# Recognition of a Streptomyces histidine kinase by a helical minibinder

The surface covered on this Streptomyces histidine kinase spans strands, loops and an arginine-bearing helix. It offers a patch of leucine and isoleucine side chains, along with charged groups and accessible backbone. A 70-residue minibinder meets it with two helices.

Target sequence: MLTVLVLASIARAPGLIAQAEGVPEVHVLSHTHDSVLALARARILLPDVFVIDLSAMFTPDAASVVHRARRIEPACTVVVHADGQVIGVVRPDTATDKDRGAGGRLTDTLRGLAG

Starting binder: MSVREALEEFLRDYRYWKRRARISLERLAREVEERGFSRERVRAEASFIIRIFFRNIRRAFRRFLREVFQ

The predicted pose of the binder on its target:
Amino acid sequence: MLTVLVLASIARAPGLIAQAEGVPEVHVLSHTHDSVLALARARILLPDVFVIDLSAMFTPDAASVVHRARRIEPACTVVVHADGQVIGVVRPDTATDKDRGAGGRLTDTLRGLAG
Amino acid sequence: MSVREALEEFLRDYRYWKRRARISLERLAREVEERGFSRERVRAEASFIIRIFFRNIRRAFRRFLREVFQ
């Protein structure tokens, strides 16, 4: 069972939730468009995966949100998504960004992380 | 899938969501101590955690019923 938190605009969140919940064993715990609220919820709900959608965010803060998400303890996997594609995956147990999953659909990334 | 197997699957999911709710409430307590939340915010966050728990339990129970009675 893989738990997911989604940070995305109001317009984009339903599509991302549908994609995520289309994967067996994946459960979206919560979604929000507010990065401060998303980070607070990540610290409390402890999702396995934090999906951050960039194409709909208030943009110069994207790197800051990813940085803050990576500092949550215990760490979760951070999936960075933009324009219908996963553009980065940062796992909590990696010393580098070697596990970057550039290119590909969110469903494929989540399927890999669930199994 | 047998009825026994469907029941065992549901009970595993129920225990999972119950455990996650407990952990999230403990994390909320730490956030309150560290950051200082208003009484209203504590109530709202606790209610939110409980709603997530029950929503997922209901989802698991509906799947159990489909597996047994479909």

All structures and binding outcomes here are computed predictions, not measurements. Each mutant is made from, and compared with, the best binder so far, called the incumbent. Replacements are always in the binder.

## 1. Tyr16→Met and Ser24→Val

Following Tyr16→Met and Ser24→Val, predicted affinity falls far below that of the starting design. In the binder's first helix, Tyr16 rests against target Met1, while Ser24 hydrogen-bonds to the backbone of target Ile44. Valine cannot make that bond, but the mutant has no reliable docked structure and either replacement may be responsible.

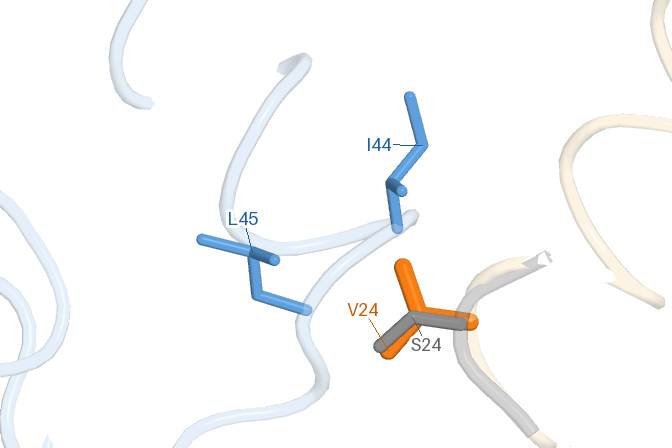
Ser24→Val overlaid on the earlier pose near target Ile44 and Leu45, with the old side chain gray, the new orange and target residues blue. Each close-up shows one of several predicted models, with close polar atoms joined by dashes; the text counts only contacts that most of the models share.

## 2. Arg20→Glu

For the Arg20→Glu mutant, modelled binding deteriorates sharply. Arg20, in the first helix, hydrogen-bonds to target Thr3 and the backbone of target Leu45 and Leu46. Glutamate cannot donate to backbone carbonyls, which may explain why no dependable placement emerges.

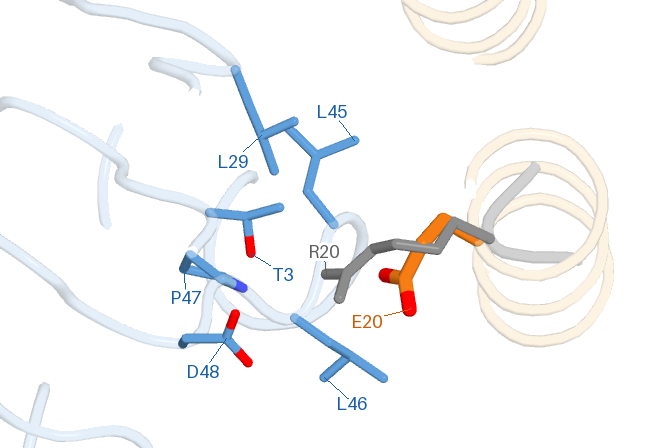
Arg20→Glu overlaid on the earlier pose, with target Thr3, Leu45, Leu46 and Asp48.

## 3. Arg20→Lys and Phe48→His

Consider Arg20→Lys with Phe48→His. Predicted affinity is raised, and this mutant becomes the incumbent. Lysine keeps both backbone bonds, though it loses the hydrogen bond to target Thr3. In the second helix, His48 hydrogen-bonds to target Ser30 and Arg41, which phenylalanine merely touched. A polar ring plausibly suits these neighbors, although the two contributions cannot be separated.

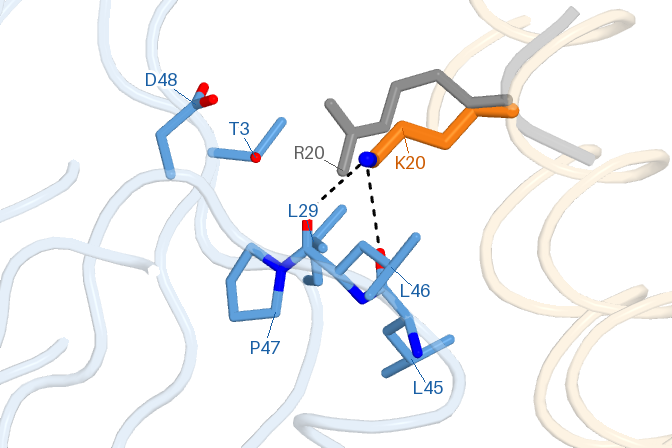
Arg20→Lys beside target Thr3, Leu45 and Leu46.

## 4. Ile52→Asn

Should Ile52→Asn be adopted, the target is expected to be held far more weakly. Ile52 reaches from the second helix to target Leu29 and Leu45. An amide is probably a poor partner for these hydrocarbons, and the mutant finds no convincing fit.

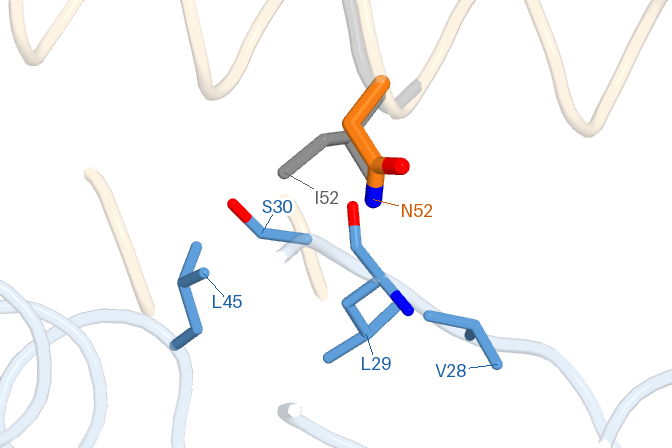
Ile52→Asn overlaid on the earlier pose, with target Leu29 and Leu45.

## 5. Ile23→Lys and Leu28→Phe

In this binder, Ile23→Lys with Leu28→Phe reduces predicted binding. Ile23 grazes target Leu46, whereas lysine finds no lasting partner. Phe28 lies against target Ile44 as leucine did, and binder Ser24 gains contact with target Leu45. These small changes do not clearly explain the loss.

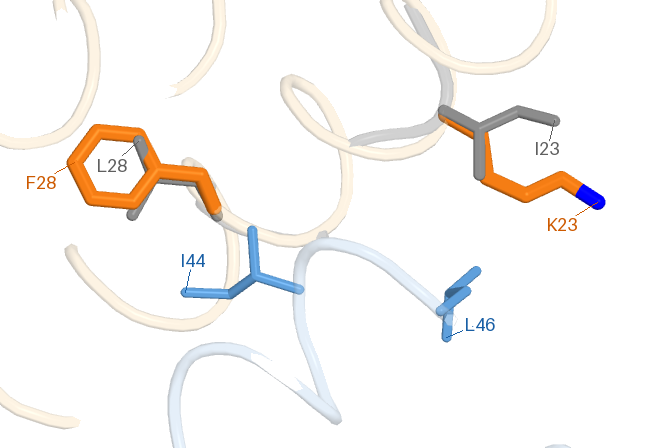
Ile23→Lys and Leu28→Phe beside target Ile44 and Leu46.

## 6. Arg27→Trp and Ile52→Val

Following Arg27→Trp and Ile52→Val, computed affinity decreases greatly. Arg27, in the first helix, bonds to the backbone of target Arg43 and Glu73 and lies across target Ile44 and Leu46. The bulky indole may fit poorly, or valine may underfill the space at position 52; the mutant's placement is too uncertain to tell.

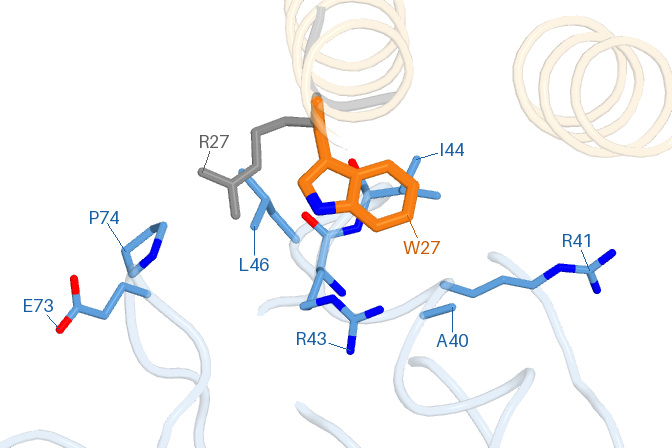
Arg27→Trp overlaid on the earlier pose, with target Arg43, Ile44, Leu46 and Glu73.

## 7. Arg27→Leu and Ile52→Leu

For the mutant carrying Arg27→Leu and Ile52→Leu, predicted binding deteriorates severely, with no well-defined complex. Leucine lacks the hydrogen-bond donors of Arg27 and branches differently from Ile52. Either difference could matter.

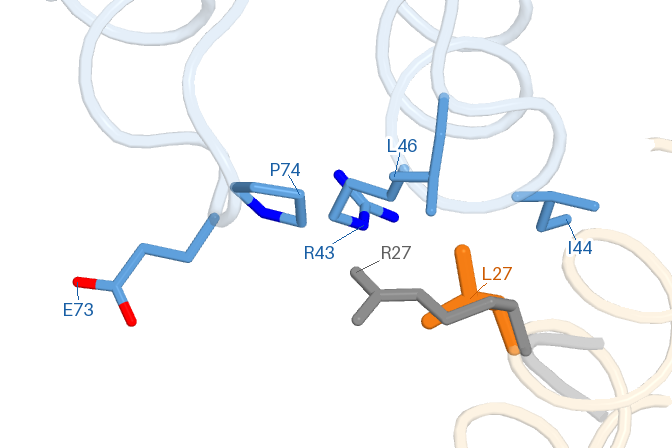
Arg27→Leu overlaid on the earlier pose, with target Arg43, Ile44 and Leu46.

## 8. Arg27→Gly and Arg59→Glu

Consider Arg27→Gly with Arg59→Glu. Relative to the incumbent, modelled affinity is lowered. Glycine only brushes target Ile44, and binder Ser24 trades its hold on that residue for contact with target Leu45. In the second helix, Glu59 forfeits the salt bridge to target Glu21. Both sites may contribute.

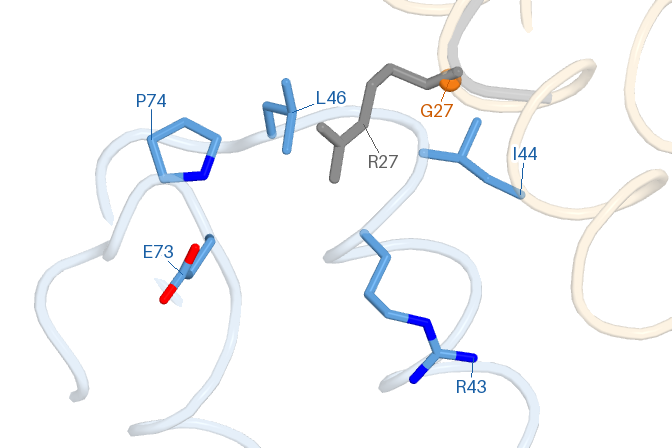
Arg27→Gly beside target Arg43, Ile44 and Leu46.

## 9. Arg55→Lys and Arg59→Glu

Should Arg55→Lys and Arg59→Glu be adopted, the target is predicted to be held more weakly. Arg55 bonds to the backbone of target Val28 and Leu29, but lysine, despite its like charge, makes no stable contact. The bridge to target Glu21 also disappears, as does contact between binder Trp17 and target Thr3, so the cause may be shared.

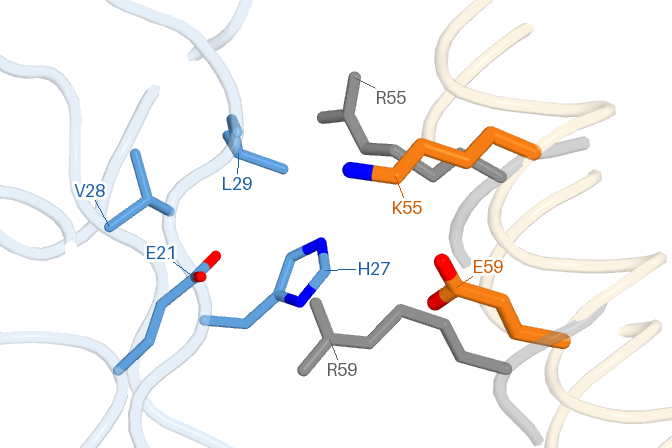
Arg55→Lys and Arg59→Glu beside target Glu21, Val28 and Leu29.

## 10. Leu28→Phe and Glu31→Trp

In this binder, Leu28→Phe with Glu31→Trp leaves predicted binding about the same, and the incumbent stays. Phe28 still meets target Ile44. Trp31 exchanges a salt bridge to target Arg43 for packing against target Ala40 and Ile44, and contacts elsewhere shift from Ile44 toward target Leu45. Nonpolar gains may offset the lost charge pair.

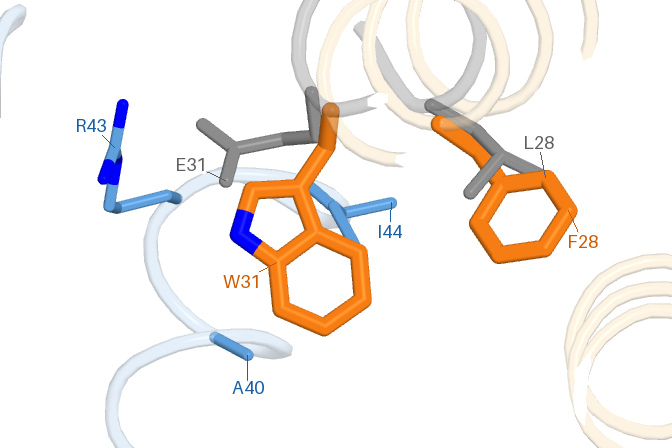
Leu28→Phe and Glu31→Trp beside target Ala40, Arg43 and Ile44.

## 11. Tyr16→Phe and Phe54→Pro

Following Tyr16→Phe and Phe54→Pro, predicted affinity drops steeply. Phe16 retains tyrosine's contacts with target Met1 and Thr3, and position 54 has no steady partner on the target before or after. Yet the binder shifts, losing contacts from its Ile49 and Arg55. Proline may distort the second helix, though the missing hydroxyl cannot be excluded.

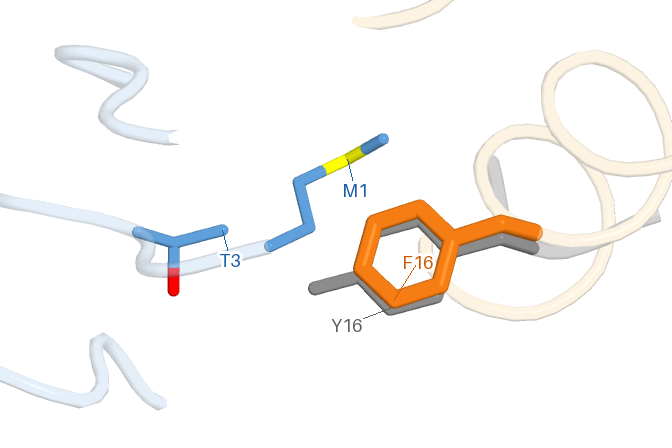
Tyr16→Phe beside target Met1 and Thr3.

## 12. Arg27→Ala

For the Arg27→Ala mutant, computed binding improves, making it the incumbent. Alanine keeps contact with target Ile44 but gives up the bonds to the target backbone, which are evidently dispensable. The contacts do not explain the gain; alanine's preference for helices may contribute.

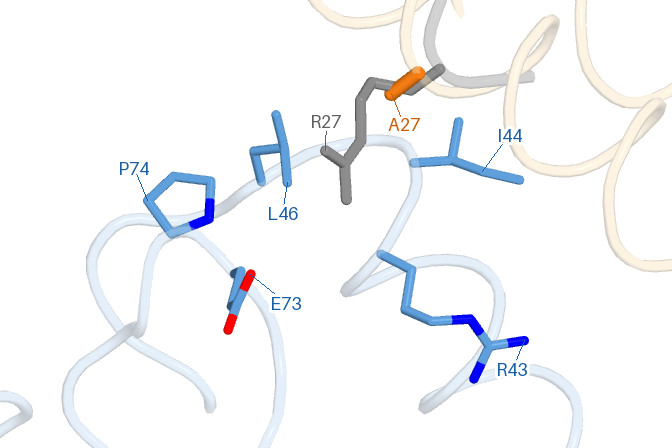
Arg27→Ala beside target Arg43, Ile44, Leu46 and Glu73.

## 13. Ala27→Glu

Consider Ala27→Glu. Predicted affinity is greatly lowered. The contact with target Ile44 vanishes and the binder moves, perhaps because a carboxylate is poorly accommodated beside that nonpolar side chain.

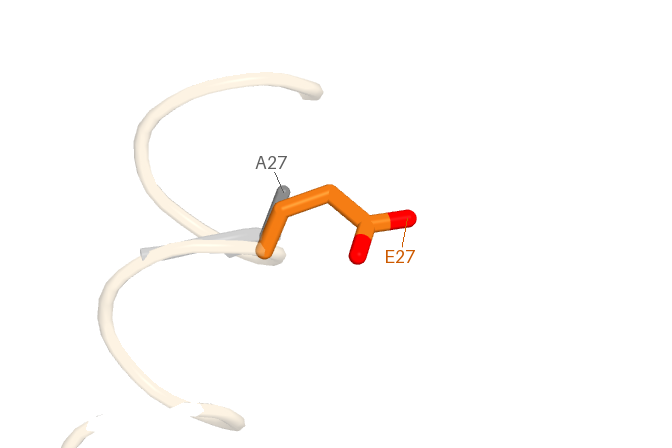
Ala27→Glu with the old binder overlaid on the new pose and no target residue near enough to draw.

## 14. Tyr16→His

Should Tyr16→His be adopted, the expected hold on the target is much weaker. Histidine only skims target Met1. Binder Trp17 also loses target Thr3, and binder Lys20 loses both backbone bonds, suggesting that the larger ring helps seat the first helix.

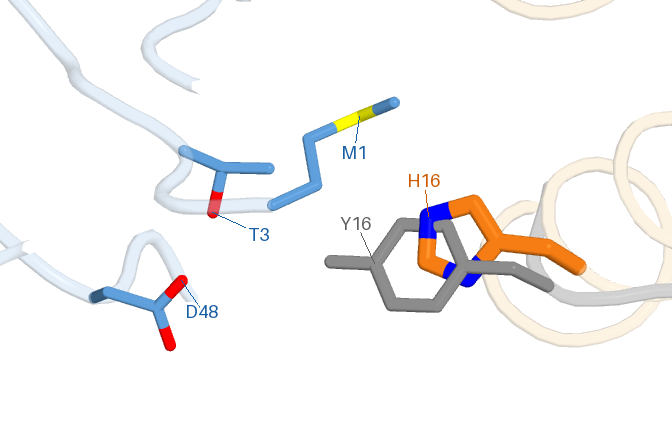
Tyr16→His beside target Met1, Thr3 and Asp48.

## 15. His48→Glu

In this binder, His48→Glu strongly reduces modelled binding. Glutamate keeps the hydrogen bond to target Ser30 and replaces packing against target Arg41 with a salt bridge. These seemingly favorable contacts do not account for the result, although losing the ring may matter.

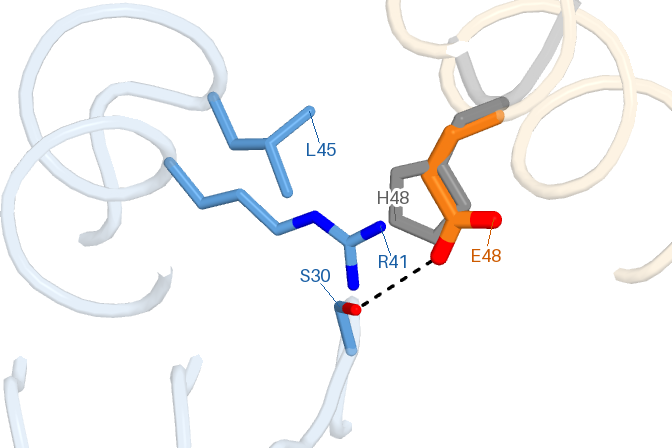
His48→Glu beside target Ser30 and Arg41.

## 16. Ile49→Thr and Asn56→Leu

Following Ile49→Thr and Asn56→Leu, predicted affinity increases, and both second-helix replacements pass into the incumbent. Position 49 switches from target Ile44 to Leu45, while Leu56 lies against target His27, to which asparagine hydrogen-bonded. Binder Phe53 takes over target Leu29 from binder Trp17, and binder Lys20 loses one backbone bond. Better nonpolar packing is plausible, but neither replacement can be credited alone.

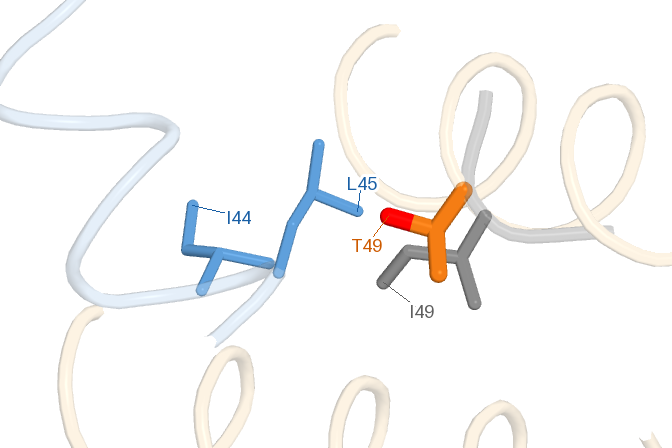
Ile49→Thr beside target Ile44 and Leu45.

## 17. Ala27→Thr

For the Ala27→Thr mutant, predicted binding deteriorates drastically, and no trustworthy pose remains. Where alanine's methyl meets target Ile44, β-branched threonine may fit awkwardly or destabilize the helix.

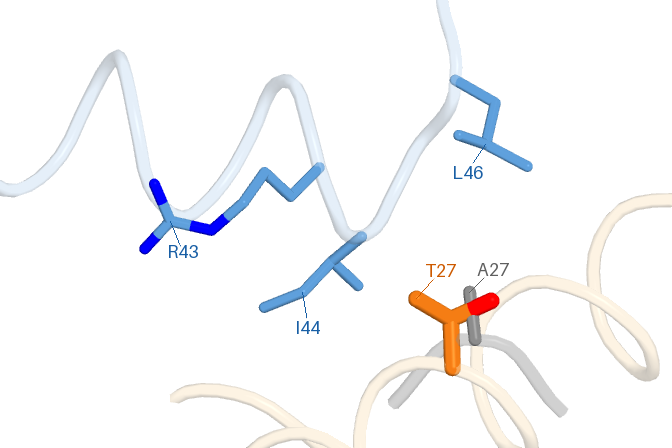
Ala27→Thr overlaid on the earlier pose, with target Arg43, Ile44 and Leu46.

## 18. Arg35→Tyr and His48→Glu

Consider Arg35→Tyr with His48→Glu. Computed affinity is lowered. Tyrosine removes a like charge near target Arg43 but gains no partner. Glu48 loses histidine's hydrogen bonds to target Ser30 and Arg41, and binder Glu45 loses its bridge to that arginine. Mutant 15 makes Glu48 the likelier cause.

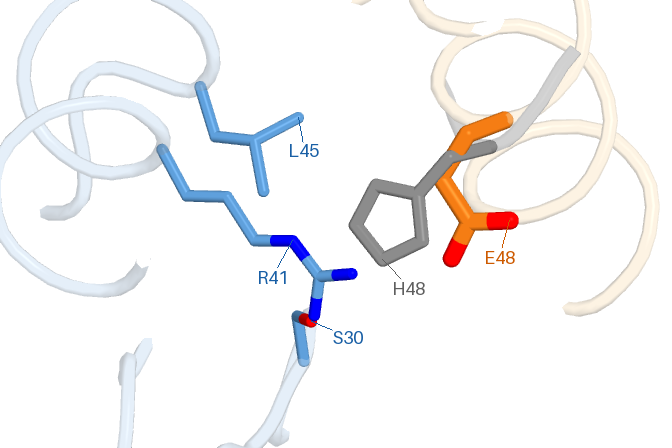
His48→Glu beside target Ser30, Arg41 and Leu45.

## 19. Trp17→Leu and Phe53→Asp

Should Trp17→Leu and Phe53→Asp be adopted, the target is predicted to be held far more weakly, in no reliable orientation. Trp17 spans target Met1, Thr3 and His27, and Phe53 covers target Leu29. Shrinking the first or charging the second could each undo this packing.

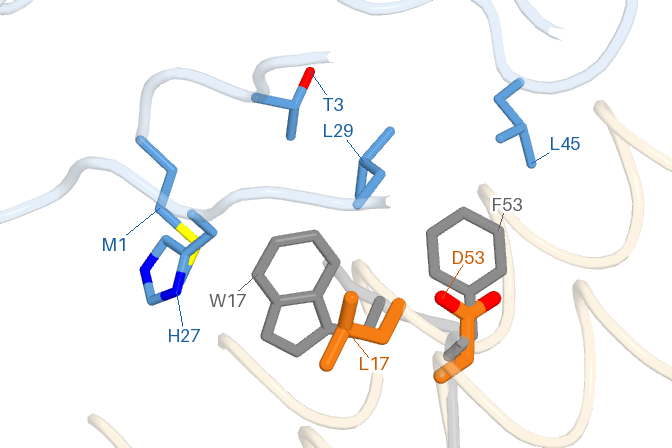
Trp17→Leu and Phe53→Asp overlaid on the earlier pose, with target Met1, Thr3, His27 and Leu29.

## The final design and the target's preferences

The best design is mutant 16, carrying Arg20→Lys, Arg27→Ala, Phe48→His, Ile49→Thr and Asn56→Leu. Its interface is confidently modelled, and its predicted binding far exceeds that of the start.

Final binder: MSVREALEEFLRDYRYWKRKARISLEALAREVEERGFSRERVRAEASHTIRIFFRLIRRAFRRFLREVFQ

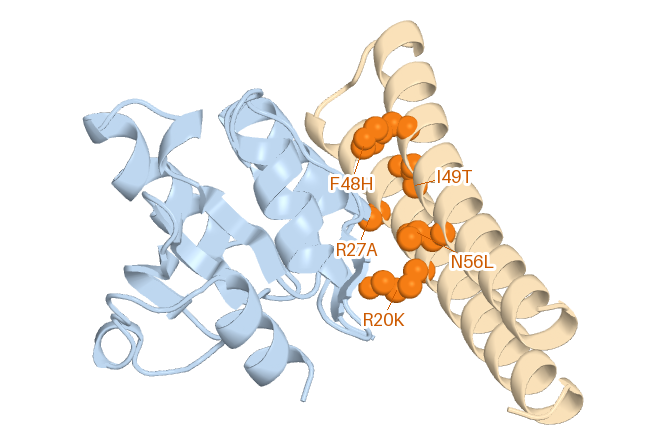
The final complex, with the target pale blue, the binder pale orange and side chains that differ from the start as orange spheres.

The predictions favor a nonpolar center, with binder Ile52 against target Leu29 and Leu45, flanked by Phe53 and Leu56. They also favor large aromatics at binder positions 16 and 17, over target Met1, and alanine at 27, beside target Ile44.

Around this center, the favored binder has a positive hydrogen-bond donor at 20, histidine at 48 for target Ser30 and Arg41, and arginines at 55 and 59 for the target's backbone and Glu21. Support for positions 17, 53, 55, 56 and 59 comes only from paired replacements.

The predictions disfavor glutamate at binder positions 20, 27 and 48, threonine at 27, histidine at 16, asparagine at 52 and, probably, proline within the second helix.